# Reading an antibody interface on thioredoxin-like protein 4B

The target is thioredoxin-like protein 4B, a eukaryotic protein, and the sequence here may cover only part of it. The site combines a helical surface of charged and aromatic side chains with neighbouring strands and loops. The binder is an antibody Fv.

Target: MSYILKTLRKKNEVDSIIRDTLEKVLVLRFGRPSDSACLHLDDVLCKSAREVSKFATVALVDIDSEDVQVYVNYFDITFIPSTIFFFNAHHMKMDSGMIMPFEFFQLLKIFFVGLIR

Starting antibody: VH: QVQLQQSGPRLVRPSQTLSLTCAISGDSISSNDYEWSWIRQSPSRGLEWLGRTFYTERWRNDYAVSVKSRITVNPDTSRNQFTLQLNSVTPEDTALYYCARVRRWDPDKIRNAFDYWGQGTLVTVSS VL: QSALTQPASVSGSPGQSITISCTGTSSDVGSLYFLNWYQQHPDKAPKVLLYEVSKRPSGVSSRFSGSKSGNTASLTISGLQAEDQADYHCSSKGTNGKWVFGGGTKLTVL

Structure prediction before any mutation:
């Protein structure tokens, strides 16, 4: 079964996923499908999403959508890709630029171990 | 315009159940945008969060550890209100009781803060 | 024994600036998630003064500002005025999802 990452283009979709992702890490990637760095990161995220689905949810945000500009401004997205991490609607971390596969797993491990402790 | 209107008895005897109601106008209690809480205030302990109820895919409750064994917070969707029940009260439960709302998440609005409060109900627990 | 510690009282003269602290004293509230400030005048319910550390609702004077460093948040009131005399409460959400309030600070304007 292919695991297709959801692309969010509406404010209400971003509002809902932040509000309603409970007891999991939420990973939001802000960027564009046409950007080469975003394509590379999206490949990493897509492969990782199946493996981490028990404790993390991954979604993409299309920064070219006018309806999500409130979030682009809220997080001060000045570079793409940018990756935002939440837990129970708490903004935990923002990474600007590329996240290598090893770094992504290490970040989730840190969050997961901290939450279980 | 959102309003939280409280009602309930102001005097309760020890060992009985304290019961208060908060009626909501201007919002739906079942909206997944909001959480509905009870908070009390006394000179000795200040403000003390007691518990909340909120709807997502289902109704959820969360209670302060200090009262978890005695408290129930119930939504009533048909009347657009929620209630506090606190069992086995003692004089230490004498306080001014508030209901309050939290908007869970919205980047444009006040969020994750108690932005609307009821008028308060002073409940005295004594024989 | 609130997990959020505030001074019991603070005073200042009109026109001065004052600061009220709020310190998370346990591991589950020390990160000050959703740190808020409330102003409460006598016989009234608390009112949101600041939310998310430093954000002001519309209608709140820019004389009120907030900051956070480590496990301590600060509320600063500049240009102190007589109507600022009130009780001030901080609140945060613990990592267990439960709300906590500080003990409150009485501000006296001299």
């Amino acid at each position: 079964m292919s695991y297709i990452l959801k692309t969010l283009r509406k404010k209400n979709e971003v509002d809902s996923i932040i509000r309603d992702t409970l007891e999991k890490v939420l990973v939001l990637r802000f960027g564009r499908p046409s950007d080469s760095a975003c394509l590379h990161l999206d490949d990493v995220l897509c492969k990782s999403a199946r493996e981490v689905s028990k404790f993390a949810t991954v979604a993409l945000v299309d920064i070219d959508s006018e309806d999500v500009q409130v979030y682009v401004n809220y997080f001060d997205i000045t570079f793409i890709p940018s990756t935002i991490f939440f837990f129970n609607a708490h903004h935990m971390k923002m990474d600007s630029g590329m996240i290598m596969p090893f770094e992504f797993f290490q970040l989730l491990k840190i969050f997961f171990v901290g939450l279980i402790r | 315009q959102v309003q939280l209107q409280q009602s309930g008895p102001r005097l309760v005897r020890p060992s009985q159940t304290l019961s208060l109601t908060c009626a909501i106008s201007g919002d739906s209690i079942s909206s997944n945008d909001y959480e509905w809480s009870w908070i009390r205030q006394s000179p000795s302990r200040g403000l003390e969060w007691l518990g909340r109820t909120f709807y997502t895919e289902r109704w959820r409750n969360d209670y302060a550890v200090s009262v978890k064994s005695r408290i129930t917070v119930n939504p009533d969707t048909s009347r657009n209100q929620f209630t506090l029940q606190l069992n086995s009260v003692t004089p230490e439960d004498t306080a001014l009781y508030y209901c309050a709302r939290v908007r869970r998440w919205d980047p444009d609005k006040i969020r994750n803060a108690f932005d609307y409060w009821g008028q308060g109900t002073l409940v005295t627990v004594s024989s | 024994q609130s997990a959020l510690t505030q001074p019991a009282s603070v005073s200042g003269s009109p026109g001065q600036s004052i600061t009220i602290s709020c310190t998370g004293t346990s591991s589950d509230v020390g990160s000050l998630y959703f740190l808020n400030w409330y102003q409460q005048h006598p016989d009234k319910a608390p009112k949101v003064l600041l939310y998310e550390v430093s954000k002001r609702p519309s209608g709140v004077s820019s004389r009120f500002s907030g900051s956070k460093s480590g496990n301590t948040a600060s509320l600063t009131i500049s240009g102190l005025q007589a109507e600022d005399q009130a009780d001030y409460h901080c609140s945060s959400k613990g990592t267990n999802g439960k709300w906590v309030f500080g003990g409150g600070t009485k501000l006296t304007v001299l």

Numbering runs sequentially along each chain. All structures are computed, and every statement about binding comes from a predicted assessment of the interface, with nothing measured.

At the outset, heavy-chain CDR-H3 lies against the helices bearing target R19, D20, Y71 and Y74, while light-chain CDR-L1 meets the loop around target H90. Each design is built on the best one so far, the template.

## 1. Heavy-chain R104E

Heavy-chain R104 forms a salt bridge with target D20 and rests against target R19, hydrogen bonding to its backbone despite their like charges. Swapping it for glutamate is predicted to impair binding, so the template stays. No reliable pose emerges, but facing D20 with another acid probably costs more than relieving the repulsion with R19 returns.

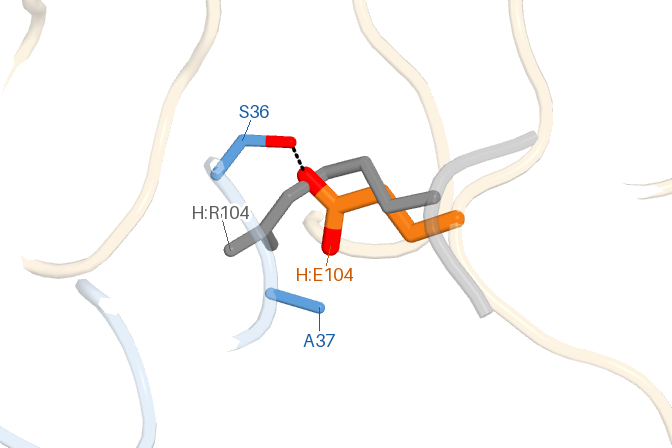
Heavy-chain R104E near target S36 and A37, with the old binder overlaid on the new pose, the old side chain gray, the new one orange and target residues blue. Only one of the repeated predictions is pictured each time, with dashes for its possible hydrogen bonds; a bond that most other predictions lack is treated as absent in the text.

## 2. Heavy-chain T56S and D108Q

Heavy-chain T56 only grazes target D20, and heavy-chain D108 is similarly marginal against target K11 and V70. With serine and glutamine in their places, the design is predicted to bind more tightly and becomes the template.

S56 now hydrogen bonds to target D20, and Q108 leans on target V70. The pose also shifts, bringing heavy-chain F54 onto target L22 and light-chain T95 onto target L115. Losing threonine's methyl may free the hydroxyl to approach D20, but neither swap can be credited separately.

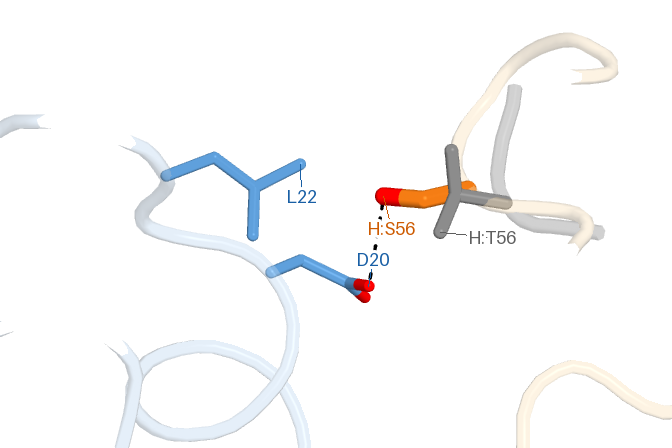
Heavy-chain T56S beside target D20 and L22.

## 3. Heavy-chain F54Y and R104G

These swaps add a hydroxyl to the ring on target L22 and remove the arginine spanning target R19 and D20. The result is a large predicted loss, and neither is kept. The antibody cannot be placed with confidence. Given design 1, I suspect the missing arginine, though the tyrosine may contribute.

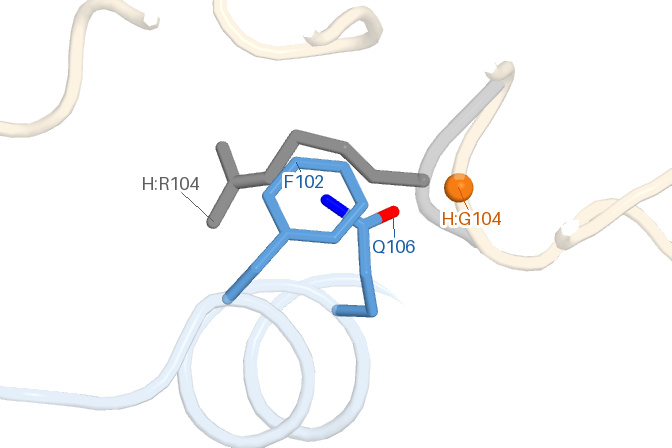
Heavy-chain R104G near target F102 and Q106, with the old binder overlaid on the new pose.

## 4. Heavy-chain R60Y and light-chain S27W

Heavy-chain R60 lies against target L22, and light-chain S27 hydrogen bonds to the backbone of target R117. Making both aromatic is predicted to diminish binding, so the template stands. Y60 still meets L22, while W27 rests on R117 without the hydrogen bond. That trade may be a poor one, although the lost arginine could also matter.

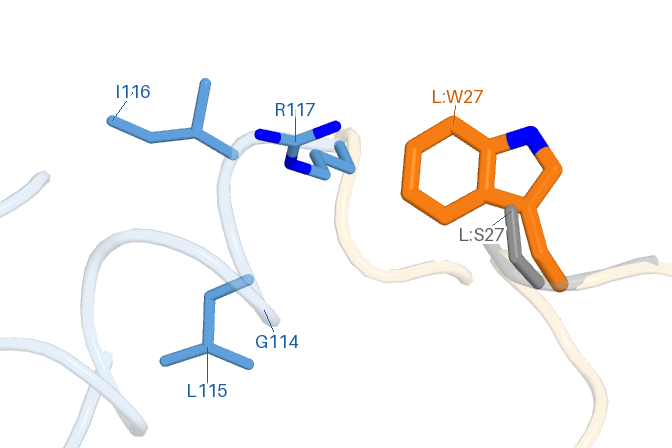
Light-chain S27W beside target G114, L115, I116 and R117.

## 5. Heavy-chain S56Q and R111F

Heavy-chain S56 hydrogen bonds to target D20, while heavy-chain R111 both lies along target Y74 and hydrogen bonds to it. With glutamine and phenylalanine, the design is predicted to bind far more weakly and is dropped. Its pose is uncertain, but phenylalanine cannot supply the bond to Y74, and glutamine may be too long for serine's place.

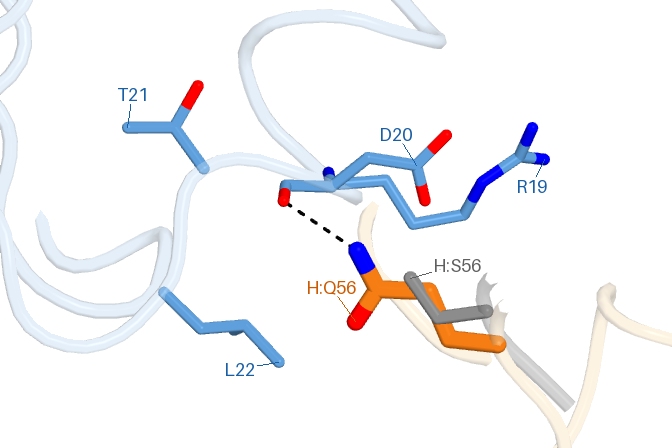
Heavy-chain S56Q beside target R19, D20, T21 and L22.

## 6. Heavy-chain W105Q and light-chain F34Y

Heavy-chain W105 nestles among target D15, I18, R19, Y71 and Y74, with a hydrogen bond to Y71. Light-chain F34 covers target A89 and H90. Together the swaps are predicted to impair binding severely, leaving the template unchanged. There is no dependable pose to inspect, but glutamine seems unlikely to replace the broad surface of an indole.

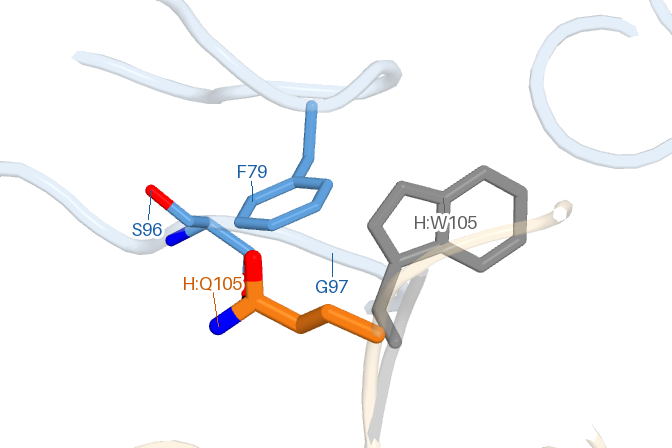
Heavy-chain W105Q near target F79, S96 and G97, with the old binder overlaid on the new pose.

## 7. Heavy-chain S56D and light-chain E52G

Aspartate replaces the serine bonded to target D20, and glycine replaces a glutamate that just brushes target Y74. A large predicted loss follows, and both are discarded. The model settles on no convincing arrangement. Repulsion from D20 is plausible, though glycine could also loosen light-chain CDR-L2.

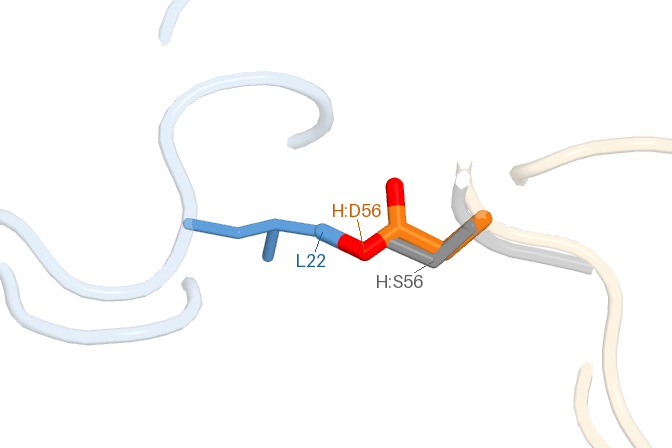
Heavy-chain S56D near target L22, with the old binder overlaid on the new pose.

## 8. Heavy-chain R111K and light-chain S27K

Lysine replaces both the arginine on target Y74 and the serine bonded to the backbone of target R117. Predicted binding is essentially unchanged, and the template is retained.

Heavy-chain K111 keeps the hydrogen bond to Y74, suggesting that another long, positive donor can serve. Light-chain K27 hardly reaches R117. Heavy-chain P107 gains contact with target V70, perhaps offsetting light-chain contacts lost at target M92 and L115.

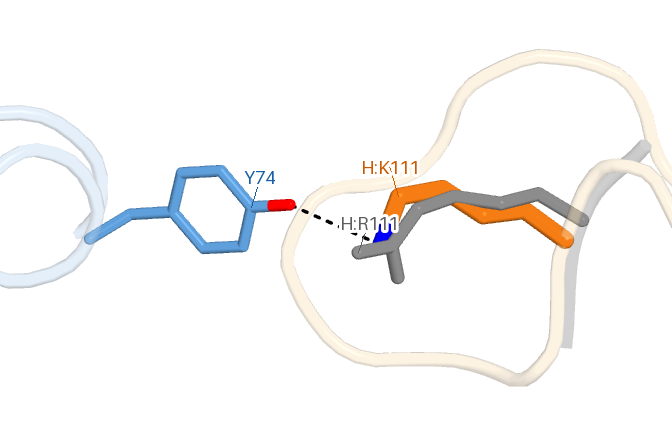
Heavy-chain R111K beside target Y74.

## 9. Heavy-chain R111F

Here phenylalanine replaces the arginine bonded to target Y74, with nothing else altered. The design is predicted to bind much more weakly and is set aside. Although its pose is unreliable, the contrast with lysine suggests that this position needs a donor or positive charge more than an aromatic ring. This swap alone could explain design 5, leaving heavy-chain S56Q unjudged.

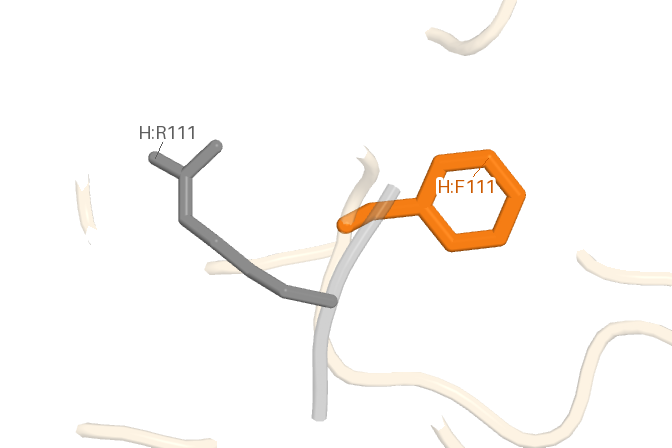
Heavy-chain R111F, with the old binder overlaid on the new pose and no target residue near enough to draw.

## 10. Heavy-chain S56R and Q108D

Arginine replaces the serine at target D20, and the glutamine on target V70 reverts to aspartate. The pair is predicted to diminish binding sharply and is not carried forward. One might expect a salt bridge to D20, but no trustworthy pose supports it. Arginine may be too bulky here, though the reversion confounds that reading.

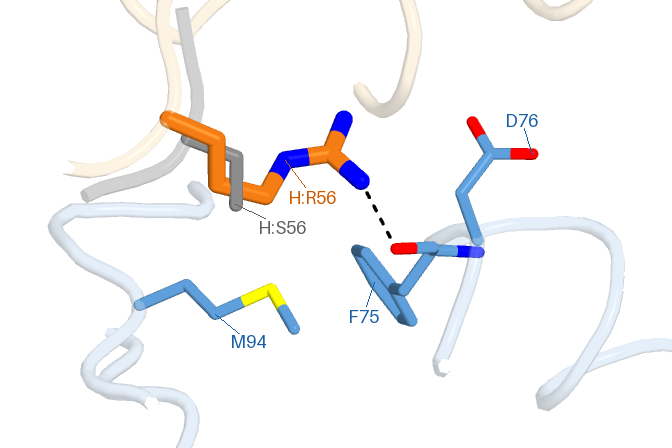
Heavy-chain S56R near target F75, D76 and M94, with the old binder overlaid on the new pose.

## 11. Heavy-chain R104L and light-chain S27G

Heavy-chain R104 engages target R19 and D20, and light-chain S27 bonds to the backbone of target R117. Leucine and glycine bring a large predicted loss, so the template holds. The new contacts cannot be read reliably. Since design 8 tolerates losing the serine, the likelier cause is leucine's inability to make arginine's polar contacts.

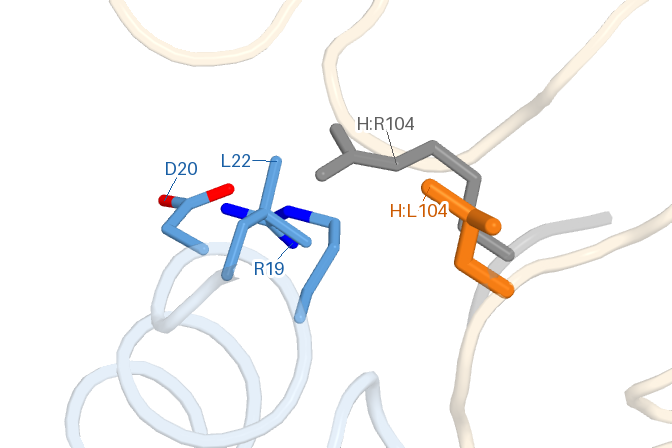
Heavy-chain R104L beside target R19, D20 and L22.

## 12. Light-chain F34Y

This swap adds a hydroxyl to the ring covering target A89 and H90. It is predicted to improve binding and enters the template.

Y34 keeps both contacts and adds a hydrogen bond to the backbone of A89, which probably steadies the ring against the loop. Elsewhere, heavy-chain W105 reaches target F75 and heavy-chain Q108 reaches target K11. The loss in design 6 therefore points to heavy-chain W105Q.

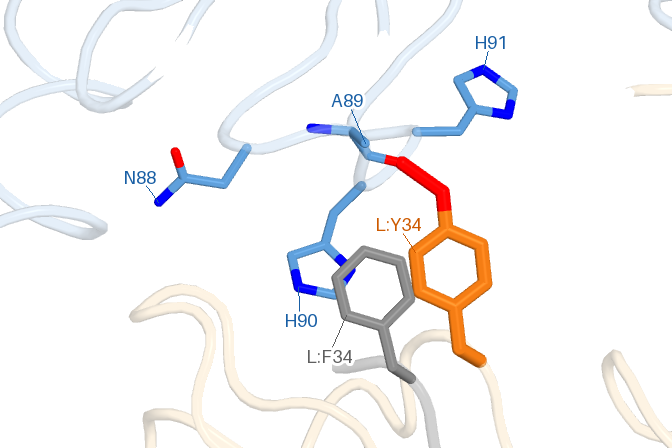
Light-chain F34Y beside target N88, A89, H90 and H91.

## 13. Light-chain G94P and T95L

In CDR-L3, light-chain G94 and T95 make backbone hydrogen bonds to target H90 and N88 respectively, and T95 also touches target L115. Proline and leucine are predicted to boost binding, and both join the template.

The backbone bonds survive, while L95 lies against target H90 and M92 instead of L115. Proline may stiffen the loop in a suitable shape, and leucine offers more nonpolar surface, but their contributions cannot be separated.

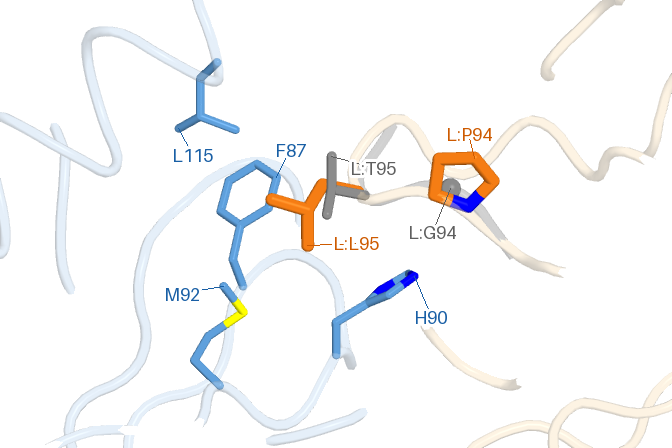
Light-chain G94P and T95L beside target F87, H90, M92 and L115.

## 14. Heavy-chain R104S and light-chain Y34D

Serine replaces the arginine on target R19 and D20, and aspartate replaces the tyrosine on target A89 and H90. The design is predicted to bind far more weakly and is not kept.

Heavy-chain S104 still touches R19 but loses the salt bridge and backbone bond. Light-chain D34 hydrogen bonds to H90, giving up the ring contact and the bond to A89. Heavy-chain N32 and Q108 and light-chain E52 also lose contacts with target D20, K11 and Y74 respectively, suggesting a wider loosening.

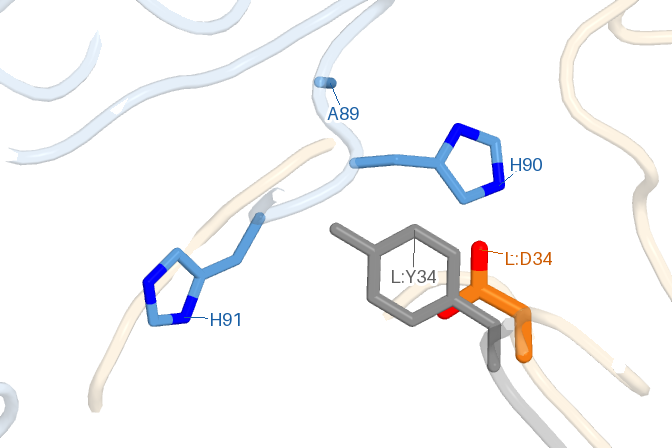
Light-chain Y34D beside target A89, H90 and H91.

## 15. Heavy-chain P107D and light-chain L95K

Heavy-chain P107 sits among target K11, V70, Y71 and Y74, while the side chain of light-chain L95 covers target H90 and M92. Making both charged is predicted to impair binding greatly, and the template remains. No credible pose results. Burying a charge in either largely nonpolar contact is probably costly, and losing proline may also relax CDR-H3.

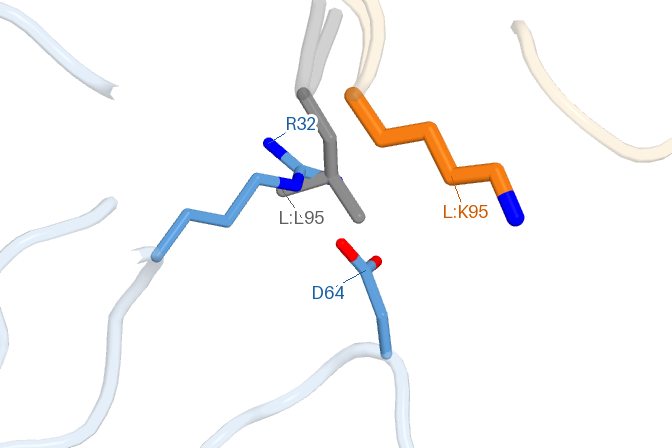
Light-chain L95K near target R32 and D64, with the old binder overlaid on the new pose.

## What this target wants

Design 13 is the best overall, carrying heavy-chain T56S and D108Q with light-chain F34Y, G94P and T95L. It is predicted to bind far more tightly than the start, with moderate confidence in the modelled interface.

Final antibody: VH: QVQLQQSGPRLVRPSQTLSLTCAISGDSISSNDYEWSWIRQSPSRGLEWLGRTFYSERWRNDYAVSVKSRITVNPDTSRNQFTLQLNSVTPEDTALYYCARVRRWDPQKIRNAFDYWGQGTLVTVSS VL: QSALTQPASVSGSPGQSITISCTGTSSDVGSLYYLNWYQQHPDKAPKVLLYEVSKRPSGVSSRFSGSKSGNTASLTISGLQAEDQADYHCSSKPLNGKWVFGGGTKLTVL

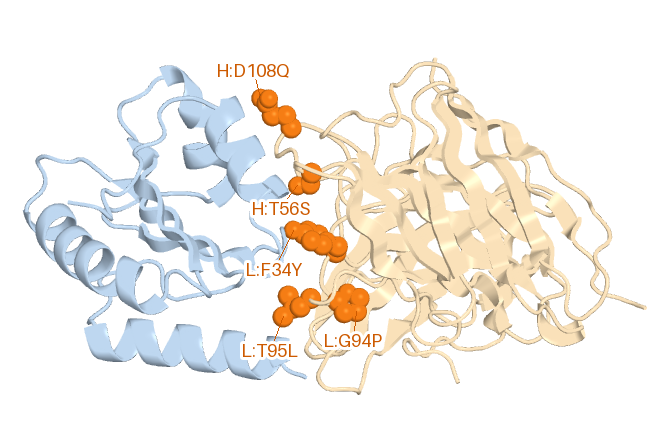
The final complex, with the target pale blue, the binder pale orange and side chains that differ from the start as orange spheres.

Against the target's helices, the predictions favor a CDR-H3 with heavy-chain R104 pairing with target D20, W105 filling the patch around target I18, Y71 and Y74, and P107 beside it. Heavy-chain position 111 suits arginine or lysine, either of which can hydrogen bond to target Y74. On the evidence of paired swaps only, a small hydroxyl side chain is preferred at heavy-chain 56 and a neutral amide at 108.

At the target loop from N88 to M92, they favor light-chain Y34, whose ring and hydroxyl both find partners, together with light-chain P94 and L95. They argue against replacing heavy-chain R104 or W105 and against phenylalanine at heavy-chain 111. More tentatively, they disfavor bulk or charge at heavy-chain 56, and charge at heavy-chain 107 or light-chain 95.